User: A tyrosine flanked by a glycine and a glutamate marks this site on ferrous iron transport protein A from Micrococcales, the target of an antibody Fv.

Target sequence: MKDLSRVASRLGKRRVPVAARVPRTLDSVAIGEAGVTVSGFRADVAPEIGRRLGDLGFVVGAPVTVVRRAPFSGPVIVDIAGYEIALRVGEARRIVVSEAR

Starting VH and VL: VH: QVQLVQSGAEVKKPGASVKVSCKVSGYSITDVAIHWVRQAPGKGLEWMGGFLAKIKLKIYAQKFQGRVTMTEDTSTDTAYMELSSLRSEDTAVYYCATRERKRRGANAFDPWGQGTLVTVSS VL: QSVVTQPPSVSAAPGQKVTISCSGSSSISDFFRVSWYQQLPGTAPKLLIYDNSKRPSGIPDRFSGSKSGTSATLGITGLQTGDEADYYCGTTDYDNNENVFGGGTKLTVL

Structure prediction before any mutation:
Amino acid sequence: MKDLSRVASRLGKRRVPVAARVPRTLDSVAIGEAGVTVSGFRADVAPEIGRRLGDLGFVVGAPVTVVRRAPFSGPVIVDIAGYEIALRVGEARRIVVSEAR
Amino acid sequence: QVQLVQSGAEVKKPGASVKVSCKVSGYSITDVAIHWVRQAPGKGLEWMGGFLAKIKLKIYAQKFQGRVTMTEDTSTDTAYMELSSLRSEDTAVYYCATRERKRRGANAFDPWGQGTLVTVSS
Amino acid sequence: QSVVTQPPSVSAAPGQKVTISCSGSSSISDFFRVSWYQQLPGTAPKLLIYDNSKRPSGIPDRFSGSKSGTSATLGITGLQTGDEADYYCGTTDYDNNENVFGGGTKLTVL
Repeated sequence: MKDLSRVASRLGKRRVPVAARVPRTLDSVAIGEAGVTVSGFRADVAPEIGRRLGDLGFVVGAPVTVVRRAPFSGPVIVDIAGYEIALRVGEARRIVVSEAR
Repeated sequence: QVQLVQSGAEVKKPGASVKVSCKVSGYSITDVAIHWVRQAPGKGLEWMGGFLAKIKLKIYAQKFQGRVTMTEDTSTDTAYMELSSLRSEDTAVYYCATRERKRRGANAFDPWGQGTLVTVSS
Repeated sequence: QSVVTQPPSVSAAPGQKVTISCSGSSSISDFFRVSWYQQLPGTAPKLLIYDNSKRPSGIPDRFSGSKSGTSATLGITGLQTGDEADYYCGTTDYDNNENVFGGGTKLTVL
């Protein structure tokens, strides 16, 4: 399931990796990292789970910041559009993010 | 210099509903999250819920689920809290409060409205 | 509430120092973050401290906050009669995604 996600460039550091890039998910965002927005959910997320995450504020374009992490793959605290909530790591893995422009 | 100005005191009978308003000035209401906190006479502060207009998110405290409705009118920058099926225990001062936008990641309320006394008496 | 506990009252003389505690019951100490509020009689609460120890603009440095594990402390030095008020800590109950306040502490300056 791995495909190339970028075109190789002959003029710089923008060479495309051999392995396909997977979408970035919220569980991989660094504490305090700026410029992160929700871009959707993973394709395998059930519709009722996606609706519940949307009800918590995880909608396309919402700005998100990771505030704290518990150790040992414990829950994370995120600021979603100015409101703090806790997510389990499994929940965070379902949320696709991108860099804000 | 955001300010929150609330509607005036209300007297209600048990079983009625009350709707308290909170006008935001100095910011657009879409730039803040409005929360509601009440305080019964001689008692402490009790969080009721919040409404984030930018993404239309409503979070209600479990205690008030089913009785509280929080709404906003972005054309007037006014937030509303409606509490139904009133009982004498709902007699309290109701505050709106917000998180200042520069303090992302902090669970703190600043500023607060002046409070609205709601008295429920038979 | 059940998540945080405050003493019901404290007292001290003008010019003295007082501390007010806010004890949490969470097992994840890194998630325990506290705000402190002053409520003068007949007025709305006013934010004194956020994020355990940070002061918003306009709050004098004789108000301080600290945290150790799941216990937070508000410190007030150089007590003035105008400091007589109720003081609340606030935090987030992340198990229920609710904001919660301590029961409040009445400070008497005598």

How should I read your answers?

Model: All structures and binding changes here are a model's predictions, not observations. Numbering is sequential along each chain. Binder residues carry VH or VL, and the rest are the target's.

User: What is your verdict on VH L52M and N107D with VL F31Y and Y94T? VH Leu52 packs on Ala81, VH Asn107 grazes Glu84, VL Phe31 covers Arg68 to Ala70 and Pro75 to Ile77, and VL Tyr94 contacts Ile77, Glu84 and Ala86.

Model: Unfavourable; predicted binding goes down. No reliable pose emerges, and blame cannot be divided among the mutations.

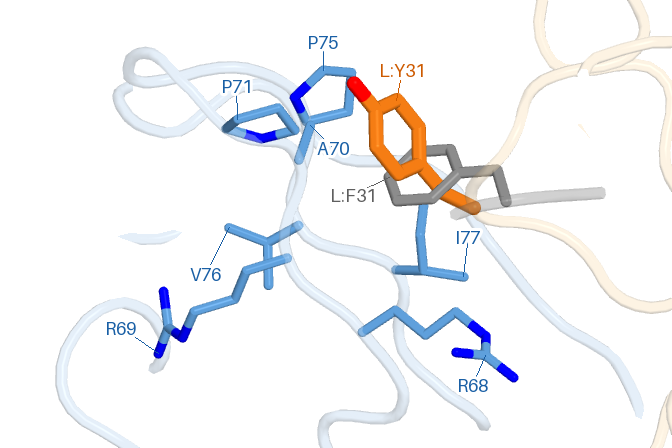
VL F31Y near Arg68, Ala70, Pro75 and Ile77, with the old side chain gray, the new one orange and target residues blue. These views use one predicted model apiece and draw its polar contacts as dashes; some don't hold up in repeat predictions, and the text doesn't count them.

User: How do VH L52Q and I59T with VL Y94L alter the interaction? VH Ile59 rests on Tyr83, VH Leu52 on Ala81, and VL Tyr94 hydrogen-bonds to Glu84.

Model: The predicted interaction is diminished, and the pose is uncertain. Making nonpolar contacts polar and removing an aromatic ring may both cost packing.

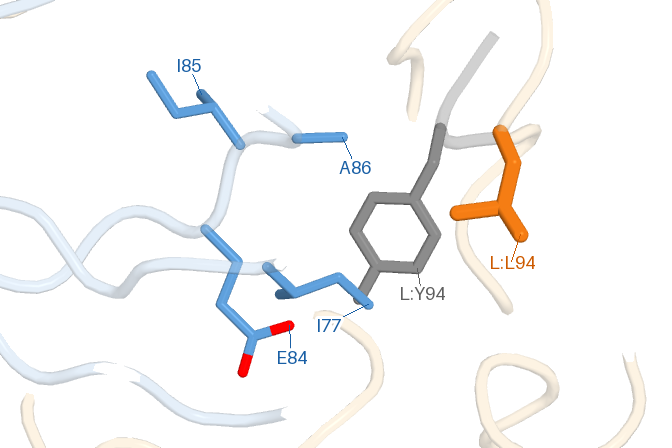
VL Y94L overlaid on the earlier pose, near Ile77, Glu84 and Ala86.

User: VH Arg104 hydrogen-bonds to Thr65. Does R104V weaken binding?

Model: Yes, it is predicted to, leaving no dependable pose. Valine probably lacks the necessary reach and polar tip.

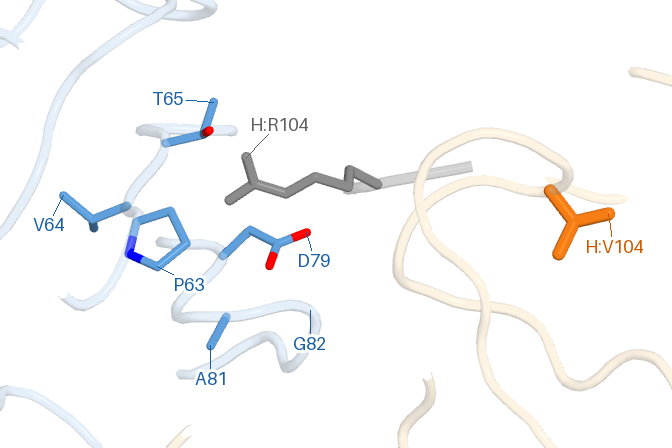
VH R104V overlaid on the earlier pose, near Thr65 and Asp79.

User: How do VH L57S and A106G with VL F31Y affect recognition? VH Leu57 packs on Leu56 and Gly57, VH Ala106's backbone bonds to Glu84, and VL Phe31 lies against Pro75 and its neighbours.

Model: Predicted recognition improves, making this the best design so far. VH Ser57 only brushes the target, VH Gly106 keeps the backbone bond, and VL Tyr31 packs on Ala70, Pro75 and Ile77 while its backbone bonds to Arg68. VH Asn107 gains Tyr83 packing and a bond to Glu84's backbone, though VL Arg33 loses its Glu84 salt bridge. Glycine may let CDR-H3 settle closer, but no mutation is isolated.

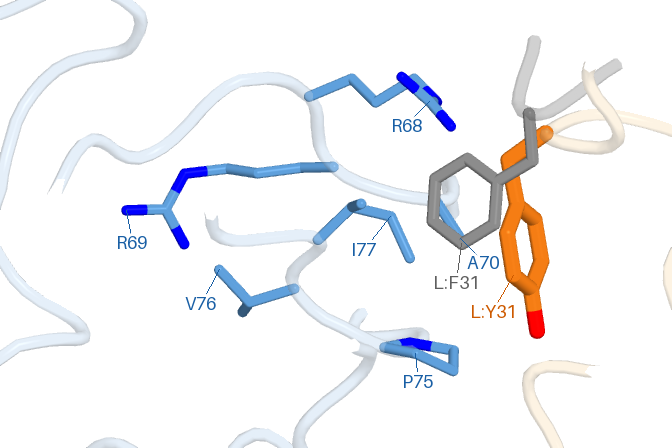
VL F31Y beside Arg68, Ala70, Pro75 and Ile77.

User: In this new design, VH Arg104 forms a salt bridge with Asp79. Your verdict on R104L?

Model: Strongly unfavourable; predicted binding falls sharply. Leucine makes no lasting contact. Together with valine, it suggests that a hydrophobic side chain cannot replace this long, charged one.

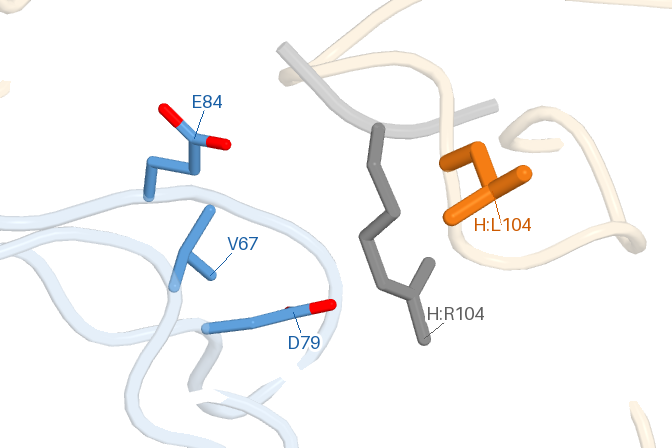
VH R104L near Val67, Asp79 and Glu84.

User: How do VH S57R and G105D with VL Y31F alter the interaction? VH Ser57 skims Gly54 and Gly57, VH Gly105's backbone bonds to Glu84, and VL Tyr31 covers Ala70, Pro75 and Ile77.

Model: The predicted interaction is greatly diminished, with no trustworthy pose. Aspartate beside Glu84 is one suspect, though the other mutations may contribute.

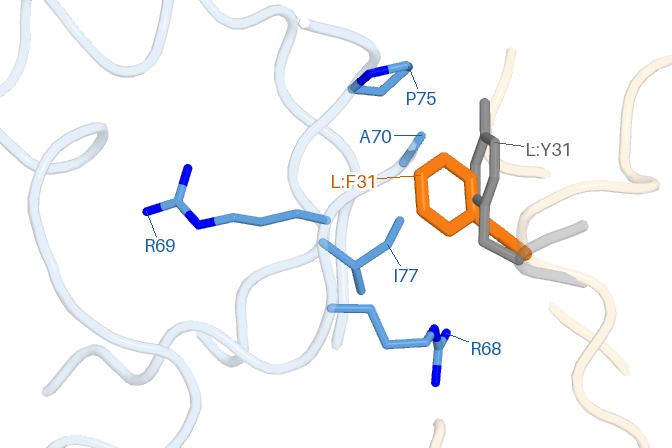
VL Y31F near Arg68, Ala70, Pro75 and Ile77.

User: Does VH G105R alone, at that backbone bond to Glu84, weaken binding?

Model: Yes, severely, the model predicts, and it cannot place the binder confidently. Even a complementary charge does not help, so space or backbone shape probably matters more.

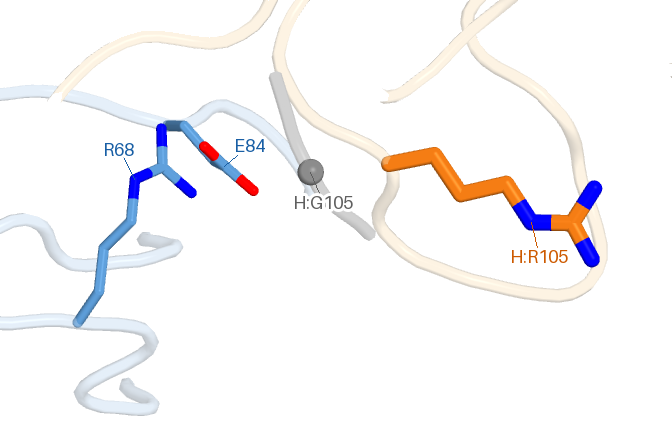
VH G105R overlaid on the earlier pose, near Arg68 and Glu84.

User: What does VH G105E, at the same Glu84 contact, do to recognition?

Model: Predicted recognition suffers. The backbone bond gives way to a glancing contact, although VL Tyr31 gains a bond to Ala70's backbone. Since both charges fare worse, the loop likely needs glycine's smallness or flexibility.

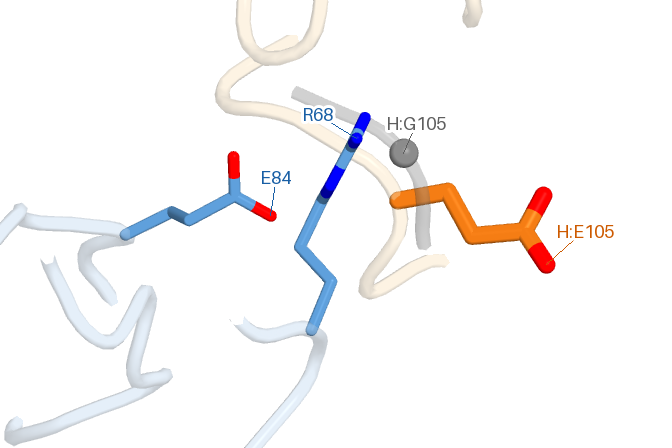
VH G105E near Arg68 and Glu84.

User: Your verdict on VH K54L, S57K, K58A and R99K? VH Lys54, Ser57 and Lys58 only graze Pro63, Gly57 and Asp55, respectively. VH Arg99 pairs with Asp79 and packs on Gly82.

Model: Favourable; predicted binding goes up, and this becomes the best design so far. VH Leu54 packs on Ala81, VH Lys57 on Asp55 and Val59, and VH Ala58 still grazes Asp55. VH Lys99 bonds to Gly82's backbone without the salt bridge, and VL Tyr94 loses a bond to Arg68. Fuller CDR-H2 packing may outweigh these losses, though the credit belongs to the set.

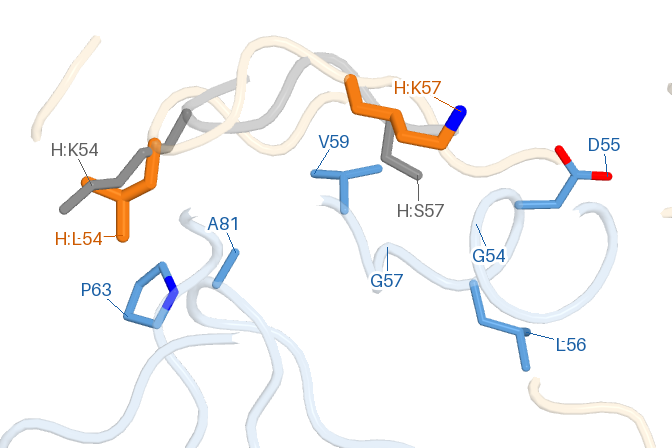
VH S57K and K54L near Asp55, Val59, Pro63 and Ala81.

User: How do VH I55Y, K57T and N107H alter the interaction? VH Ile55 nestles among Gly57, Val59, Ala62 and Ala81, VH Lys57 touches Asp55 and Val59, and VH Asn107 contacts Tyr83 and Glu84.

Model: The predicted interaction is much diminished, and the pose is unresolved. The rings may crowd close-fitting positions, or threonine may fall short of Val59.

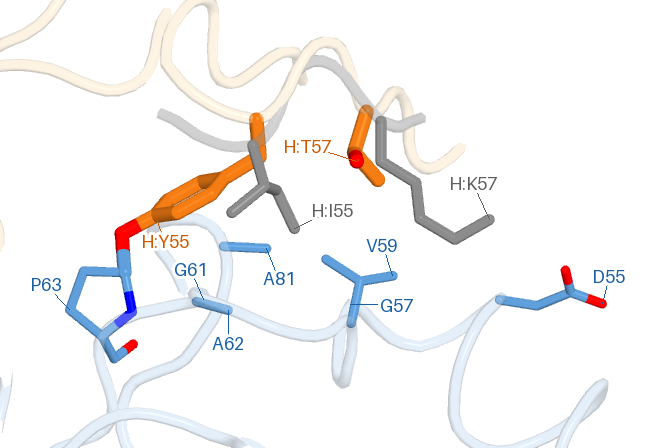
VH I55Y and K57T near Asp55, Val59, Ala62 and Ala81.

User: Does VH I55L, in that same nonpolar patch, weaken binding?

Model: Yes, by a large predicted margin. Leucine touches the same residues, so the contacts do not explain it. Isoleucine's branching close to the backbone may fit better.

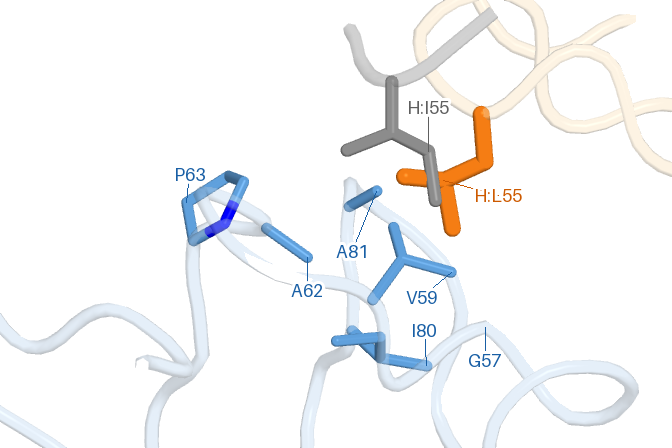
VH I55L among Gly57, Val59, Ala62 and Ala81.

User: How do VH N107D with VL D30L and N97E affect recognition? VH Asn107 bonds to Glu84's backbone, VL Asp30 has no steady partner, and VL Asn97 packs on Ile85 and bonds to Ala86's backbone.

Model: Predicted recognition suffers badly, with no convincing pose. Unlike asparagine, the acidic side chains cannot normally donate hydrogen bonds, which may matter along this strand.

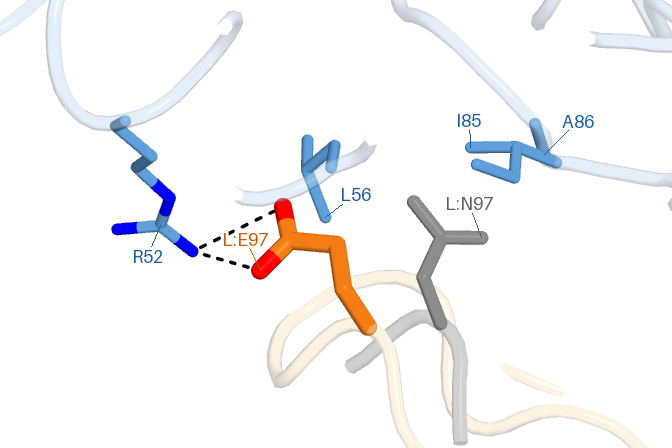
VL N97E near Ile85 and Ala86.

User: VL Asn99 hydrogen-bonds to Tyr83. Your verdict on N99I?

Model: Favourable; predicted binding rises, so the mutation joins the best design so far. Yet isoleucine makes no stable target contact, and VH His35 and Asn107 stop packing on Tyr83. The contacts leave this gain unexplained.

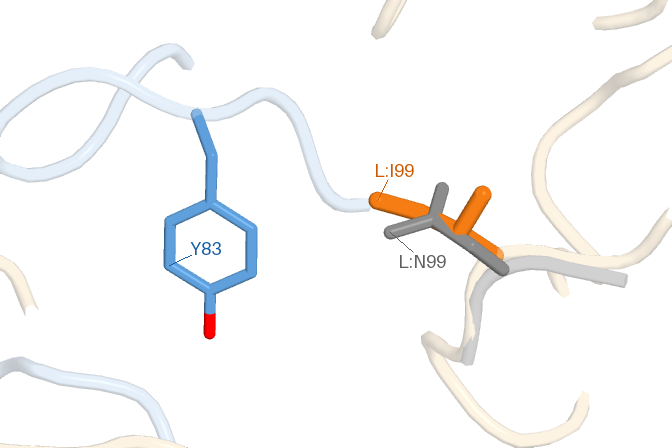
VL N99I near Tyr83.

User: How do VH I59Y and G105Y with VL R33Y alter the interaction? VH Ile59 packs on Leu56 and Tyr83, VH Gly105 bonds to Glu84, and VL Arg33 lies against Arg68 despite their like charges.

Model: The predicted interaction is sharply diminished. VH Tyr59 keeps its packing and adds a bond to Leu56's backbone, VL Tyr33 packs on Arg68, and VH Lys99 pairs with Asp79. However, VH Tyr105 loses Glu84, and packing elsewhere thins. Given the single mutations there, replacing glycine is the likeliest cause.

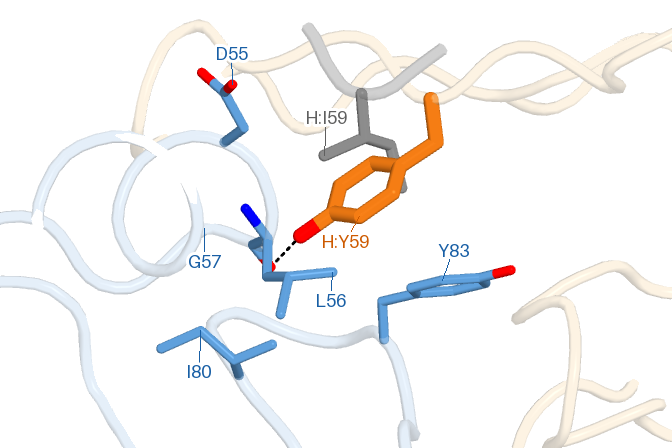
VH I59Y near Leu56 and Tyr83.

User: Do VH L52V and K99Q with VL Y94D weaken binding? VH Leu52 packs on Ala81 and Tyr83, VH Lys99 bonds to Gly82's backbone, and VL Tyr94 covers Pro75 and Ala86.

Model: Yes, greatly, according to the prediction, and the binder's placement is uncertain. Shorter side chains may leave gaps, and aspartate would bring charge to a nonpolar surface.

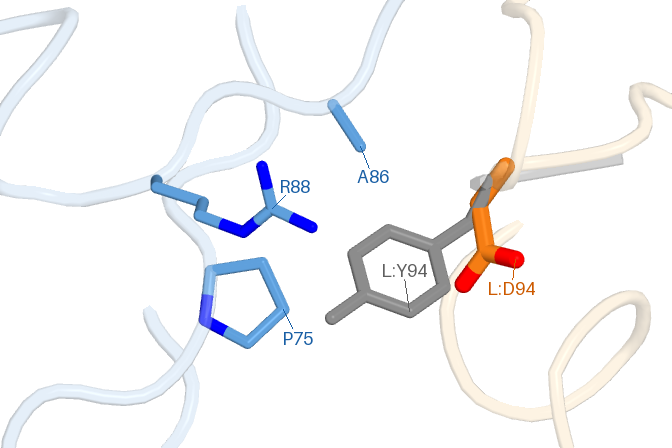
VL Y94D near Pro75, Ala86 and Arg88.

User: Which design comes out best overall?

Model: The one carrying VH K54L, L57K, K58A, R99K and A106G with VL F31Y and N99I. It is predicted to bind far better than the start, with a confidently modelled interface.

Final VH and VL: VH: QVQLVQSGAEVKKPGASVKVSCKVSGYSITDVAIHWVRQAPGKGLEWMGGFLALIKKAIYAQKFQGRVTMTEDTSTDTAYMELSSLRSEDTAVYYCATKERKRRGGNAFDPWGQGTLVTVSS VL: QSVVTQPPSVSAAPGQKVTISCSGSSSISDYFRVSWYQQLPGTAPKLLIYDNSKRPSGIPDRFSGSKSGTSATLGITGLQTGDEADYYCGTTDYDNNEIVFGGGTKLTVL

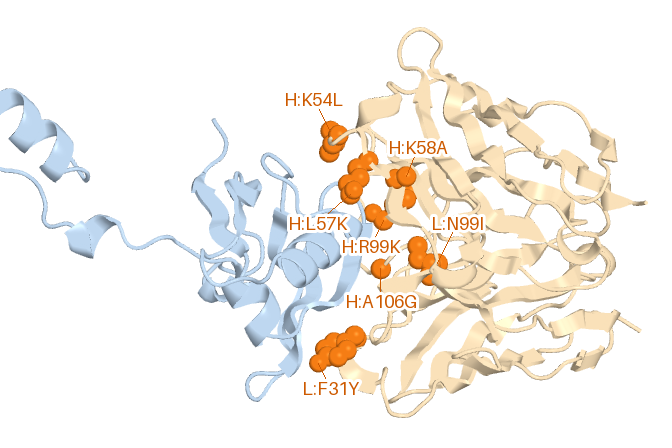
The final complex, with the target pale blue, the binder pale orange and side chains changed from the start as orange spheres.

User: What does this target want from a binder?

Model: The predictions favour a CDR-H3 lying close to Glu84, with backbone bonds from VH Gly105 and Gly106, VH Asn107 alongside, and VH Arg104 reaching Asp79. They also favour nonpolar packing around Val59, Ala81 and Tyr83, from VH Ile55 supported by Leu52, Leu54 and Ile59.

The favoured design also sets VH Lys57 against Val59, VH Lys99 at Gly82's backbone, VL Tyr31 and Tyr94 around Pro75, and VL Asn97 at Ala86's backbone. These positions change only in combinations, so their preferences are less certain.

The clearest things to avoid are replacing VH Gly105, making VH Arg104 hydrophobic, and treating leucine as equivalent to VH Ile55.